# Designing a minibinder against Vibrio SsrA-binding protein

The target is SsrA-binding protein from Vibrio.

Target sequence: MKAIAKNRKASFEYHLKDRLEAGVCLEGWEVKALREGKINVTESYVFEKGGEMFVSNLRIEPLSMASTHVKADPLRIKKLLLNRKEIAKIVGDINKQGMTCVLTSVYWKNGKVKVEFALAKGKNNFDKRESLKKKSQDMEQKRNLKVR

Starting binder: MVELTKKEARMLLNVLQMYEAMRKAGMSEAEAKRHARRHLGMLYRRHENEHHRHHHHHHHHHLSLETMERILNQMLKNPKYYADEFKDYLKKHQ

Co-folded model of the target and the binder:
């Protein structure tokens, strides 16, 4: 396996639970662009529709010399290739446990492009709310204590 | 329009671009809006995690997620216009 890109932020934002490998339906110009590593995975969004899995905002920049006659859309929605059992599990976890899918990496495997994504749950929001409340109290105190 | 930070504008641009791609692929307006809200929430969570540790700015410019959602809903009335506007803004303030 040879890595193309990793979403290094995912583990800071989420508790990653199950990781899955999927194929991805790419156009020829996209495959060529990936050989040069021109991809951004950090703002991608994985979703389900109609029993299939897709990724949006998996940005692939076309090679400058290859695309004069091709309508290359860097943000084209791409279909993910998984078996039916895997999709059923993902849909169940999304619907029943409030999980989301987070793309974690893209890589070459046996000459094909693969993606890894994870079922993920957001980290505790309670700690965020307490942090914001404390910050507001600190600001109020500083205003009352201004000396000049 | 409410004043936006560069990161807030980038979040909204990303979501608007996703919405446009979903609509182009034939997704209904209602379904594309649901995904747009969900994606905004995910990007907002990232923003909150990156900025909360060592702030000196107690009156700074963080819009709440609720406010960001209201702004998104307004932008979705004319998504291409706002996407183009934000691309231009972000290019000038790189």
């Amino acid at each position: 396996m040879k890595a193309i890109a990793k979403n290094r932020k995912a583990s800071f934002e989420y508790h990653l639970k199950d990781r899955l490998e999927a194929g991805v339906c790419l156009e020829g110009w996209e495959v060529k662009a990936l050989r040069e590593g021109k991809i951004n995975v950090t703002e991608s969004y994985v979703f389900e529709k109609g029993g299939e899995m897709f990724v949006s905002n998996l940005r692939i920049e076309p090679l400058s010399m290859a695309s004069t006659h091709v309508k290359a859309d860097p943000l084209r929605i791409k279909k993910l290739l998984l078996n039916r059992k895997e999709i059923a599990k993902i849909v169940g976890d999304i619907n029943k446990q409030g999980m989301t899918c987070v793309l974690t990496s893209v890589y070459w495997k046996n000459g094909k492009v693969k993606v890894e994504f994870a079922l993920a749950k957001g980290k505790n929001n309670f700690d965020k709310r307490e942090s914001l409340k404390k910050k507001s109290q600190d600001m109020e105190q500083k205003r009352n204590l201004k000396v000049r | 329009m409410v004043e936006l930070t560069k990161k807030e504008a980038r979040m909204l641009l990303n979501v608007l671009q996703m919405y446009e791609a979903m609509r182009k692929a034939g997704m209904s307006e209602a379904e594309a809006k649901r995904h747009a809200r969900r994606h905004l929430g995910m990007l907002y969570r990232r923003h909150e995690n990156e900025h909360h540790r060592h702030h000196h700015h107690h009156h700074h410019h963080h819009l709440s997620l609720e406010t960001m959602e209201r702004i998104l809903n307004q932008m979705l009335k004319n998504p291409k216009y706002y996407a183009d506007e934000f691309k231009d803004y972000l290019k000038k303030h790189q």

All structures here are computed, and every outcome is a prediction drawn from them, not a measurement.

## The ends of the interface

Step 1 tries N14H+R46K+E48Q. The binder's N14 hydrogen-bonds to target E43 and N57, and E48 has no steady partner. R46 touches target K9, forms a salt bridge with E13 and hydrogen-bonds to the T42 backbone. The combination is expected to hurt. The binder shifts, H14 keeps only target E43, and K46 merely rests against E13. The lost polar bonds may explain this, though no mutation is tested alone.

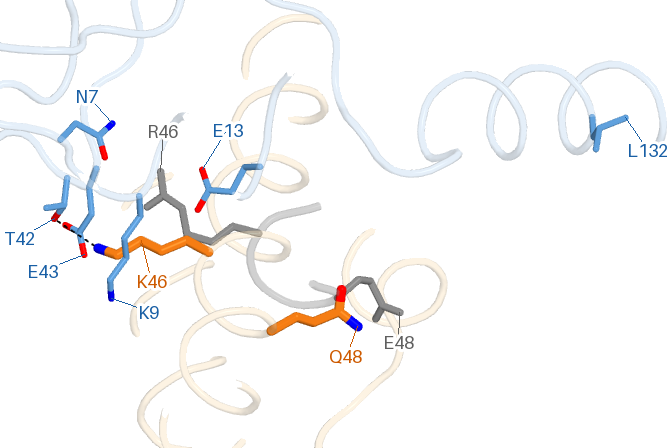
R46K and E48Q near target N7, K9, E13 and T42, with old side chains gray, new ones orange and target residues blue. Only one of the repeated predictions is pictured each time, with dashes for its possible hydrogen bonds; some don't hold up in repeat predictions, and the text doesn't count them.

Step 2 makes M1E+A25L+Y81K in the starting design. A25 grazes target I77, while M1 and Y81 have no lasting contact. These mutations are expected to help greatly, and they are carried forward. In a shifted pose, L25 lies against target F47, K49, F54 and I77, E1 reaches K146 and R148, and K81 stays free. Leucine probably covers a hydrophobic patch that alanine is too short to reach, although E1 may contribute.

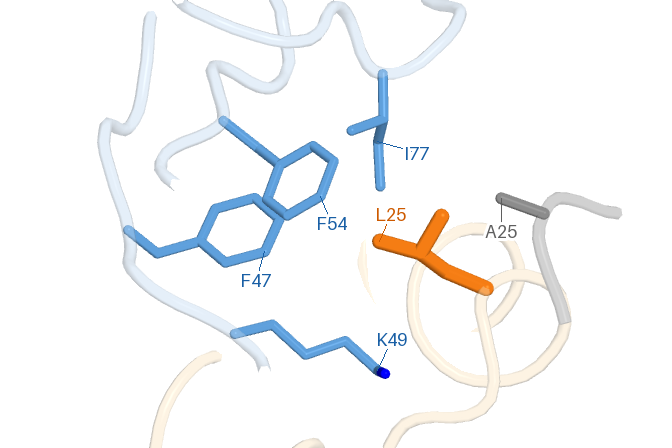
A25L beside target F47, K49, F54 and I77.

## Helix 2 along target Y45 and E13

Step 3 brings H35V+R45H+H52K. In the best design so far, H35 packs against and hydrogen-bonds to target Y45, R45 rests on target E13 and Y14, and H52 is free. This is expected to hurt badly. No reliable complex emerges, so the new contacts are unknown. One plausible cause is that valine offers neither histidine's ring nor its hydrogen bond.

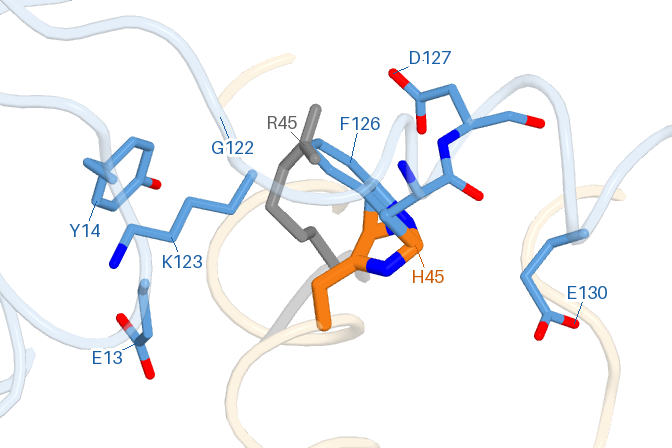
R45H with target E13, Y14, G122 and D127.

Step 4 is R38K+R53K+H62D. R38 leans on target Y45, R53 on F12, and H62 brushes D138. Little change is expected, and the mutations are dropped. K38 still covers target Y45 and adds T100, K53 loses its contact, and D62 is peripheral. Lysine's long stem apparently serves as well as arginine's at position 38.

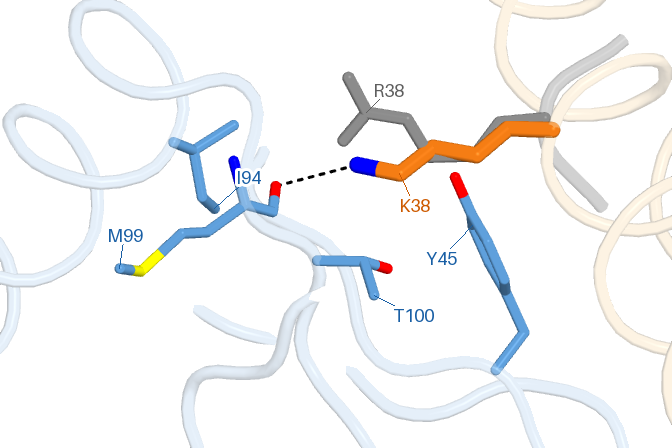
R38K near target Y45 and T100.

Step 5 combines E1M+R45L+M75I. E1 touches target K146 and R148, R45 meets E13 and Y14, and M75 skims V147. The prediction is essentially unchanged. The binder moves, with M1 still on target K146, L45 only grazing E13 and Y14, and I75 brushing L145. Since restoring methionine has no evident cost here, A25L becomes the likelier source of the gain in step 2.

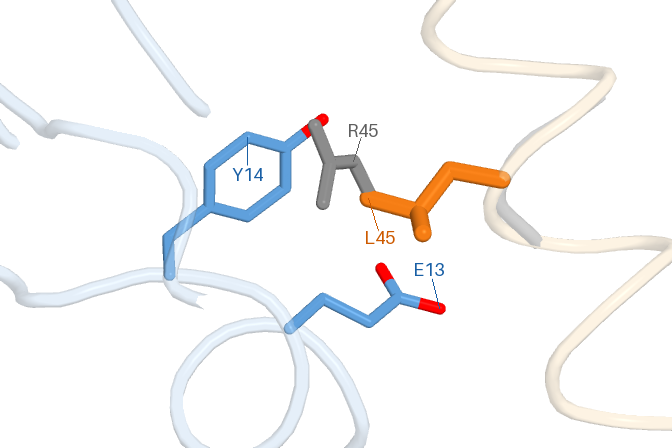
R45L near target E13 and Y14, with the old binder laid onto the new pose.

In step 6, R45Y+R46S+R53K replaces arginines along helix 2. R45 contacts target E13 and Y14, and R53 contacts F12. R46 bonds to target N7, E13 and the T42 backbone, and touches K9. The result is expected neither to help nor to hurt. In the altered pose, Y45 of the binder rests on target E13, S46 hydrogen-bonds to it, and K53 is free. Despite its many contacts, R46 seems replaceable.

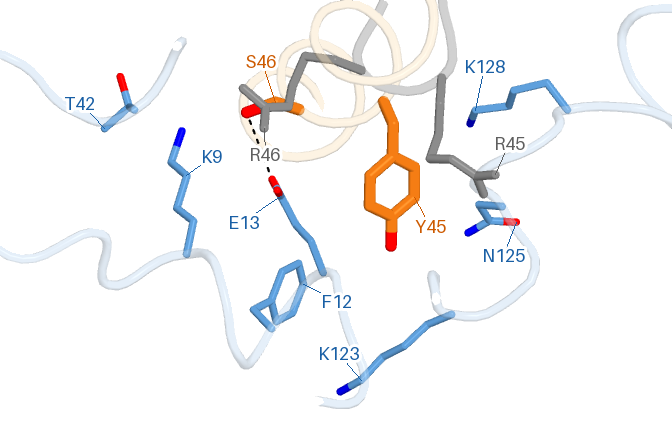
R45Y and R46S around target K9, E13 and T42.

Step 7 introduces M42W+L43E+H61R. M42 lies on target Y14 and Y45, L43 packs against target E43, and H61 skims the stretch around M139. These changes are expected to hurt a great deal. The pose shifts, W42 trades target Y45 for T100, and R61 grazes Q137. The binder's new E43 sits close to the target's E43. Repulsion between these acids, the bulk of tryptophan, or both could be responsible.

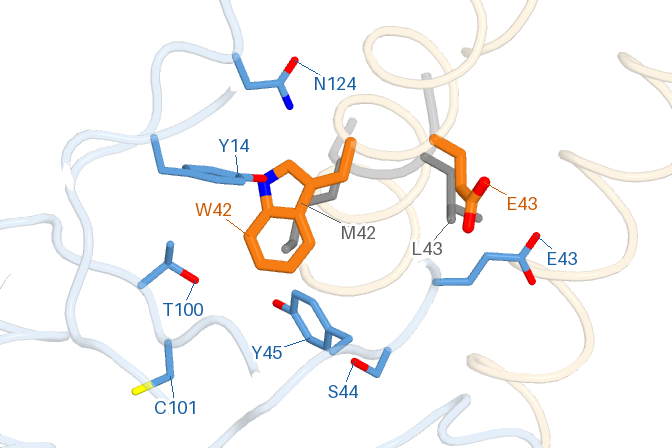
M42W and L43E among target Y14, E43, Y45 and T100.

Step 8 tests H39T+H60K+S64Y. H39 packs against target Y45 and hydrogen-bonds to the E43 backbone, while H60 and S64 lightly touch the K134 to D138 stretch. The set is expected to hurt severely. T39 hardly reaches target Y45, K60 is free, and the binder's M42 slips off that tyrosine as the pose moves. Y64 gains backbone hydrogen bonds to target K134, K135 and S136, but these apparently cannot offset a loosened center.

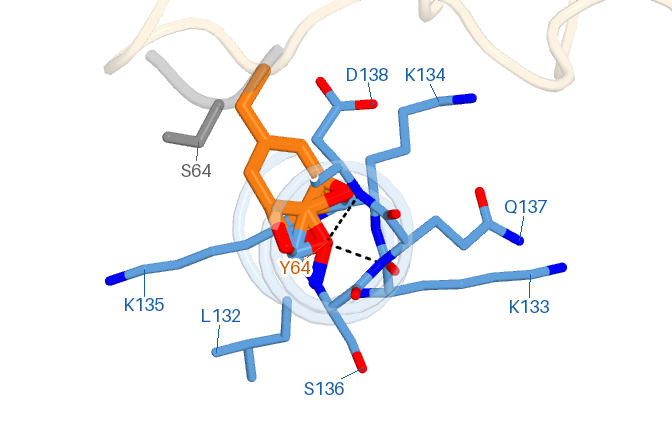
S64Y along target K134, K135 and S136.

Step 9 tries R38E+R53K+H60F. R38 contacts target Y45, R53 contacts F12, and H60 brushes S136 through D138. No real difference is expected. Although the binder shifts, E38 stays against target Y45 and hydrogen-bonds to it, while K53 and F60 find no steady partner. Position 38 accepts either charge, perhaps because each side chain tried can lie along the ring.

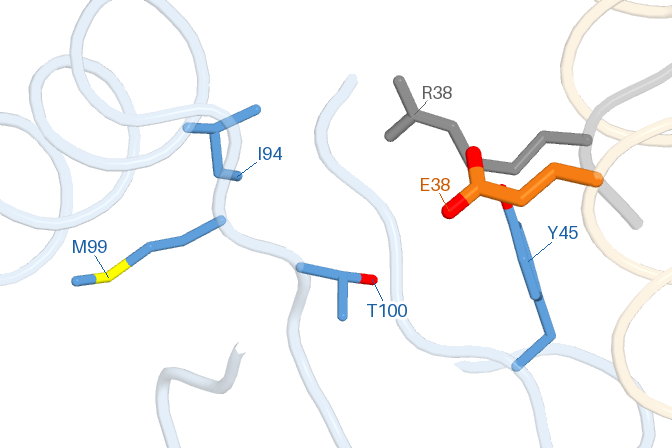
R38E beside target Y45 and T100.

## The rim of the interface

Step 10 makes Q17N+E31D+E50L. Q17 grazes target L75, E31 sits near the like-charged target E48, and E50 forms a salt bridge with K9. Predicted binding stays about level. The pose changes, the shorter N17 and D31 lose contact, and L50 packs against target K9. The salt bridge may be worth little, or its loss may be balanced by relieving repulsion at position 31.

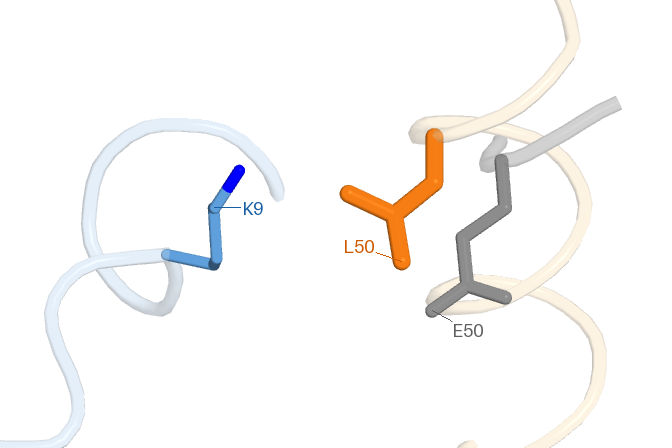
E50L next to target K9.

Step 11 applies T5N+R46K+H93Y. T5 is free, R46 holds its network around target N7, K9, E13 and T42, and H93 touches R143. The expected effect is negligible. K46 rests on target E13 and T42 without the polar bonds, and neither N5 nor Y93 engages. This points toward N14H as the trouble in step 1, though the backgrounds differ.

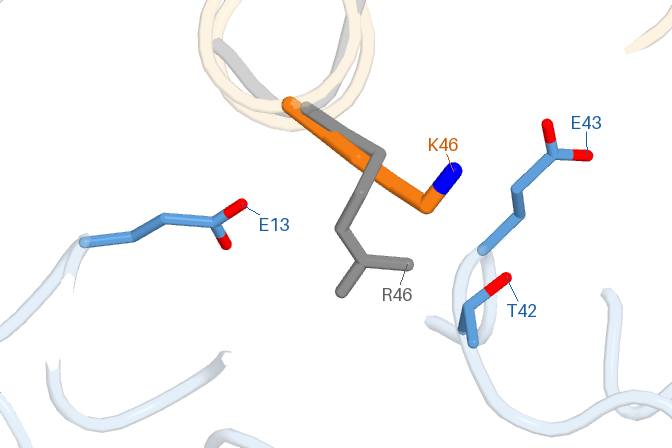
R46K near target E13, T42 and E43, with the old binder laid onto the new pose.

Step 12 is R45K+H62Y+F86M. R45 lies on target E13 and Y14, H62 skims D138, and F86 packs against L145. The design is expected to bind about as well as the best design so far, which stays in place. After a shift, K45 only brushes target K123, and Y62 and M86 touch nothing steadily. These outer contacts probably contribute little.

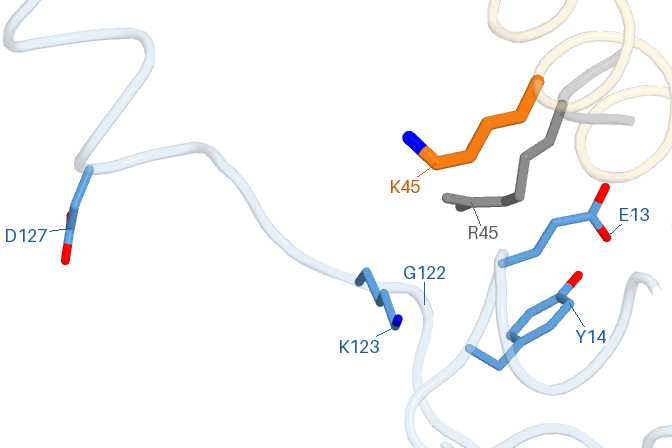
R45K with target E13, Y14 and K123.

## The aromatic patch and its surroundings

Step 13 brings M18G+M22F+N49M. M18 contacts target Y45 and S56, M22 contacts Y45 and F47, and N49 touches F12 and F126. The mutations are expected to help, giving a new best design so far. F22 spans target Y45, F47, S56 and I77, G18 just brushes N57, and M49 rests on E13. The binder's N14 also regains its backbone bond to target N57. Glycine may make room for the phenyl ring, but the mutations are not tested separately.

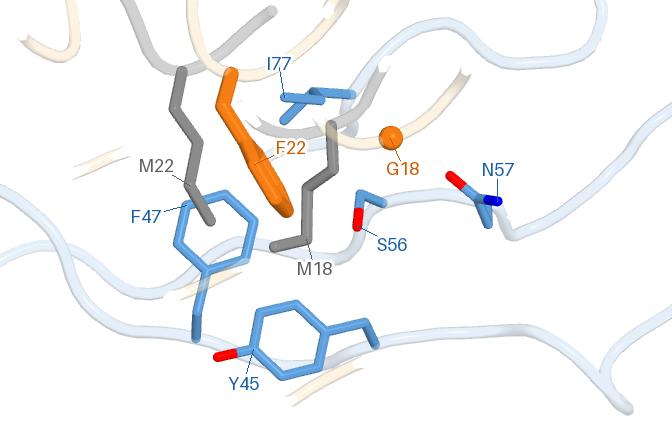
M22F and M18G against target Y45, F47, S56, N57 and I77.

Step 14 adds R45H+S64T+F86A to that design. R45 now touches target E13, Y14 and G122 and forms a salt bridge with D127. S64 meets target K134, and F86 meets V147. No appreciable change is expected, and the set is dropped. H45 keeps the packing and hydrogen-bonds to the target E13 backbone, T64 grazes K135, and A86 still reaches V147. With R45H tolerated here, H35V looks the likelier culprit in step 3.

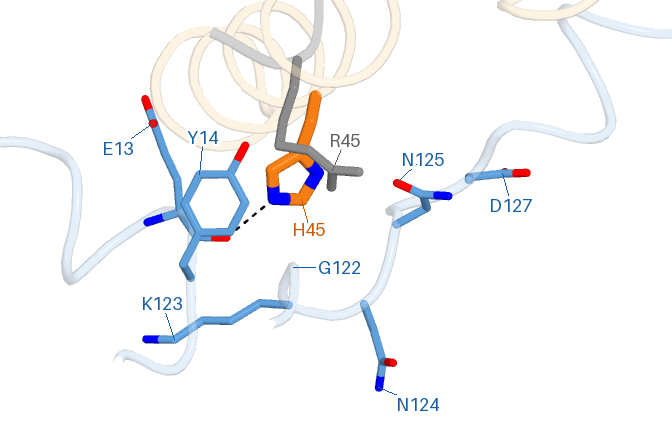
R45H among target E13, Y14, G122 and D127.

Step 15 tests F22Y+E31I+H62F. F22 sits among target Y45, F47, S56 and I77, E31 now forms a salt bridge with K49, and H62 brushes K134. This is expected to hurt greatly. No dependable pose is found, so any explanation is tentative. Tyrosine's hydroxyl may not fit the snug, largely nonpolar site, and isoleucine cannot pair with target K49.

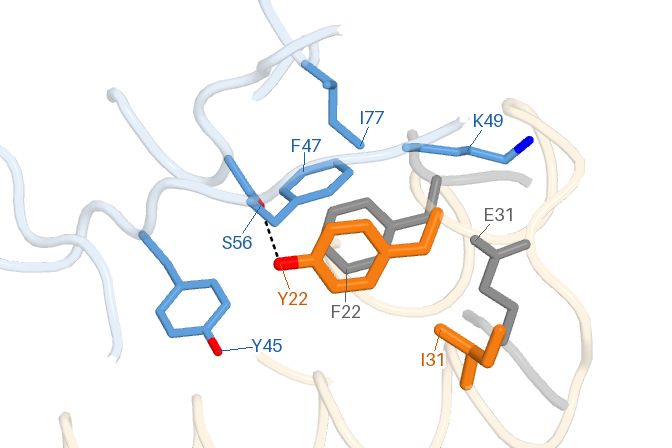
F22Y and E31I near target Y45, F47, K49 and I77.

Step 16 tries L43F+Y44K+E48L. L43 packs against target E43, while the binder's Y44 and E48 have no steady partners. Together the mutations are expected to hurt. F43 stays on target E43, K44 is free, and L48 meets D127. The binder's N14 loses its contacts with target E43 and N57, so the larger ring may be disturbing that corner.

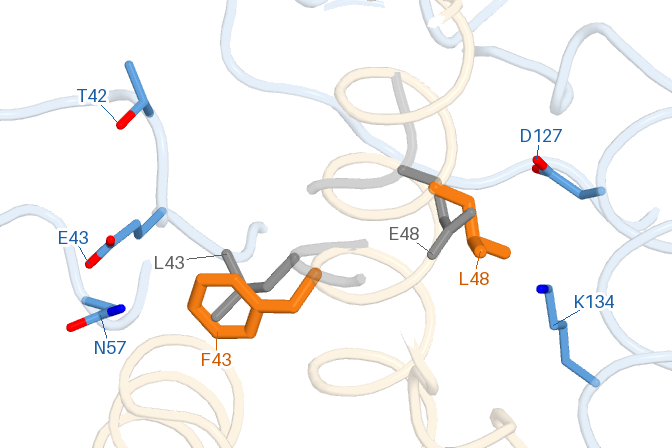
E48L and L43F with target E43, N57 and D127.

## The whole interface

The best design overall comes from step 13. It carries M1E+A25L+Y81K and M18G+M22F+N49M, and is predicted to bind far better than the start.

Final binder: EVELTKKEARMLLNVLQGYEAFRKLGMSEAEAKRHARRHLGMLYRRHEMEHHRHHHHHHHHHLSLETMERILNQMLKNPKKYADEFKDYLKKHQ

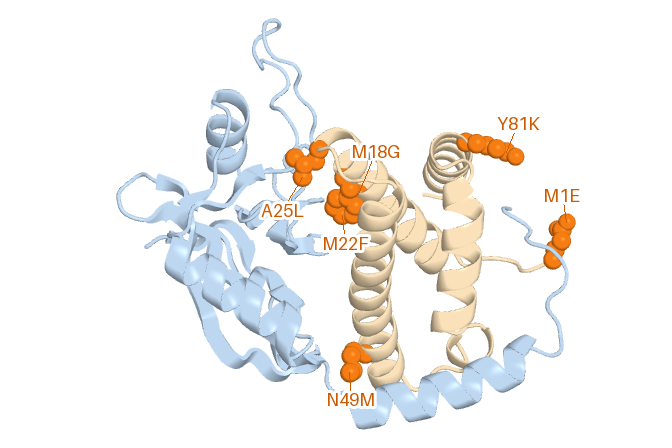
The final complex, with the target pale blue, the binder pale orange and side chains that differ from the start as orange spheres.

The predictions favor a binder that covers the target's Y45, F47 and I77. That means leucine at binder position 25 and phenylalanine at 22, the latter paired with glycine at 18. They also favor keeping H35 and H39 for ring packing and hydrogen bonding around target Y45, with flexible M42 alongside and N14 and L43 near target E43. Binder positions 38, 45, 46, 53 and 86 accept varied side chains.

The changes to avoid, each inferred from grouped mutations, are short branched residues at binder positions 35 or 39, histidine at 14, tryptophan at 42, and an acid or large ring at 43. Tyrosine at 22 and isoleucine at 31 are suspect too. In these models, a close fit over the target's aromatic patch appears to matter more than extra contacts at the rim.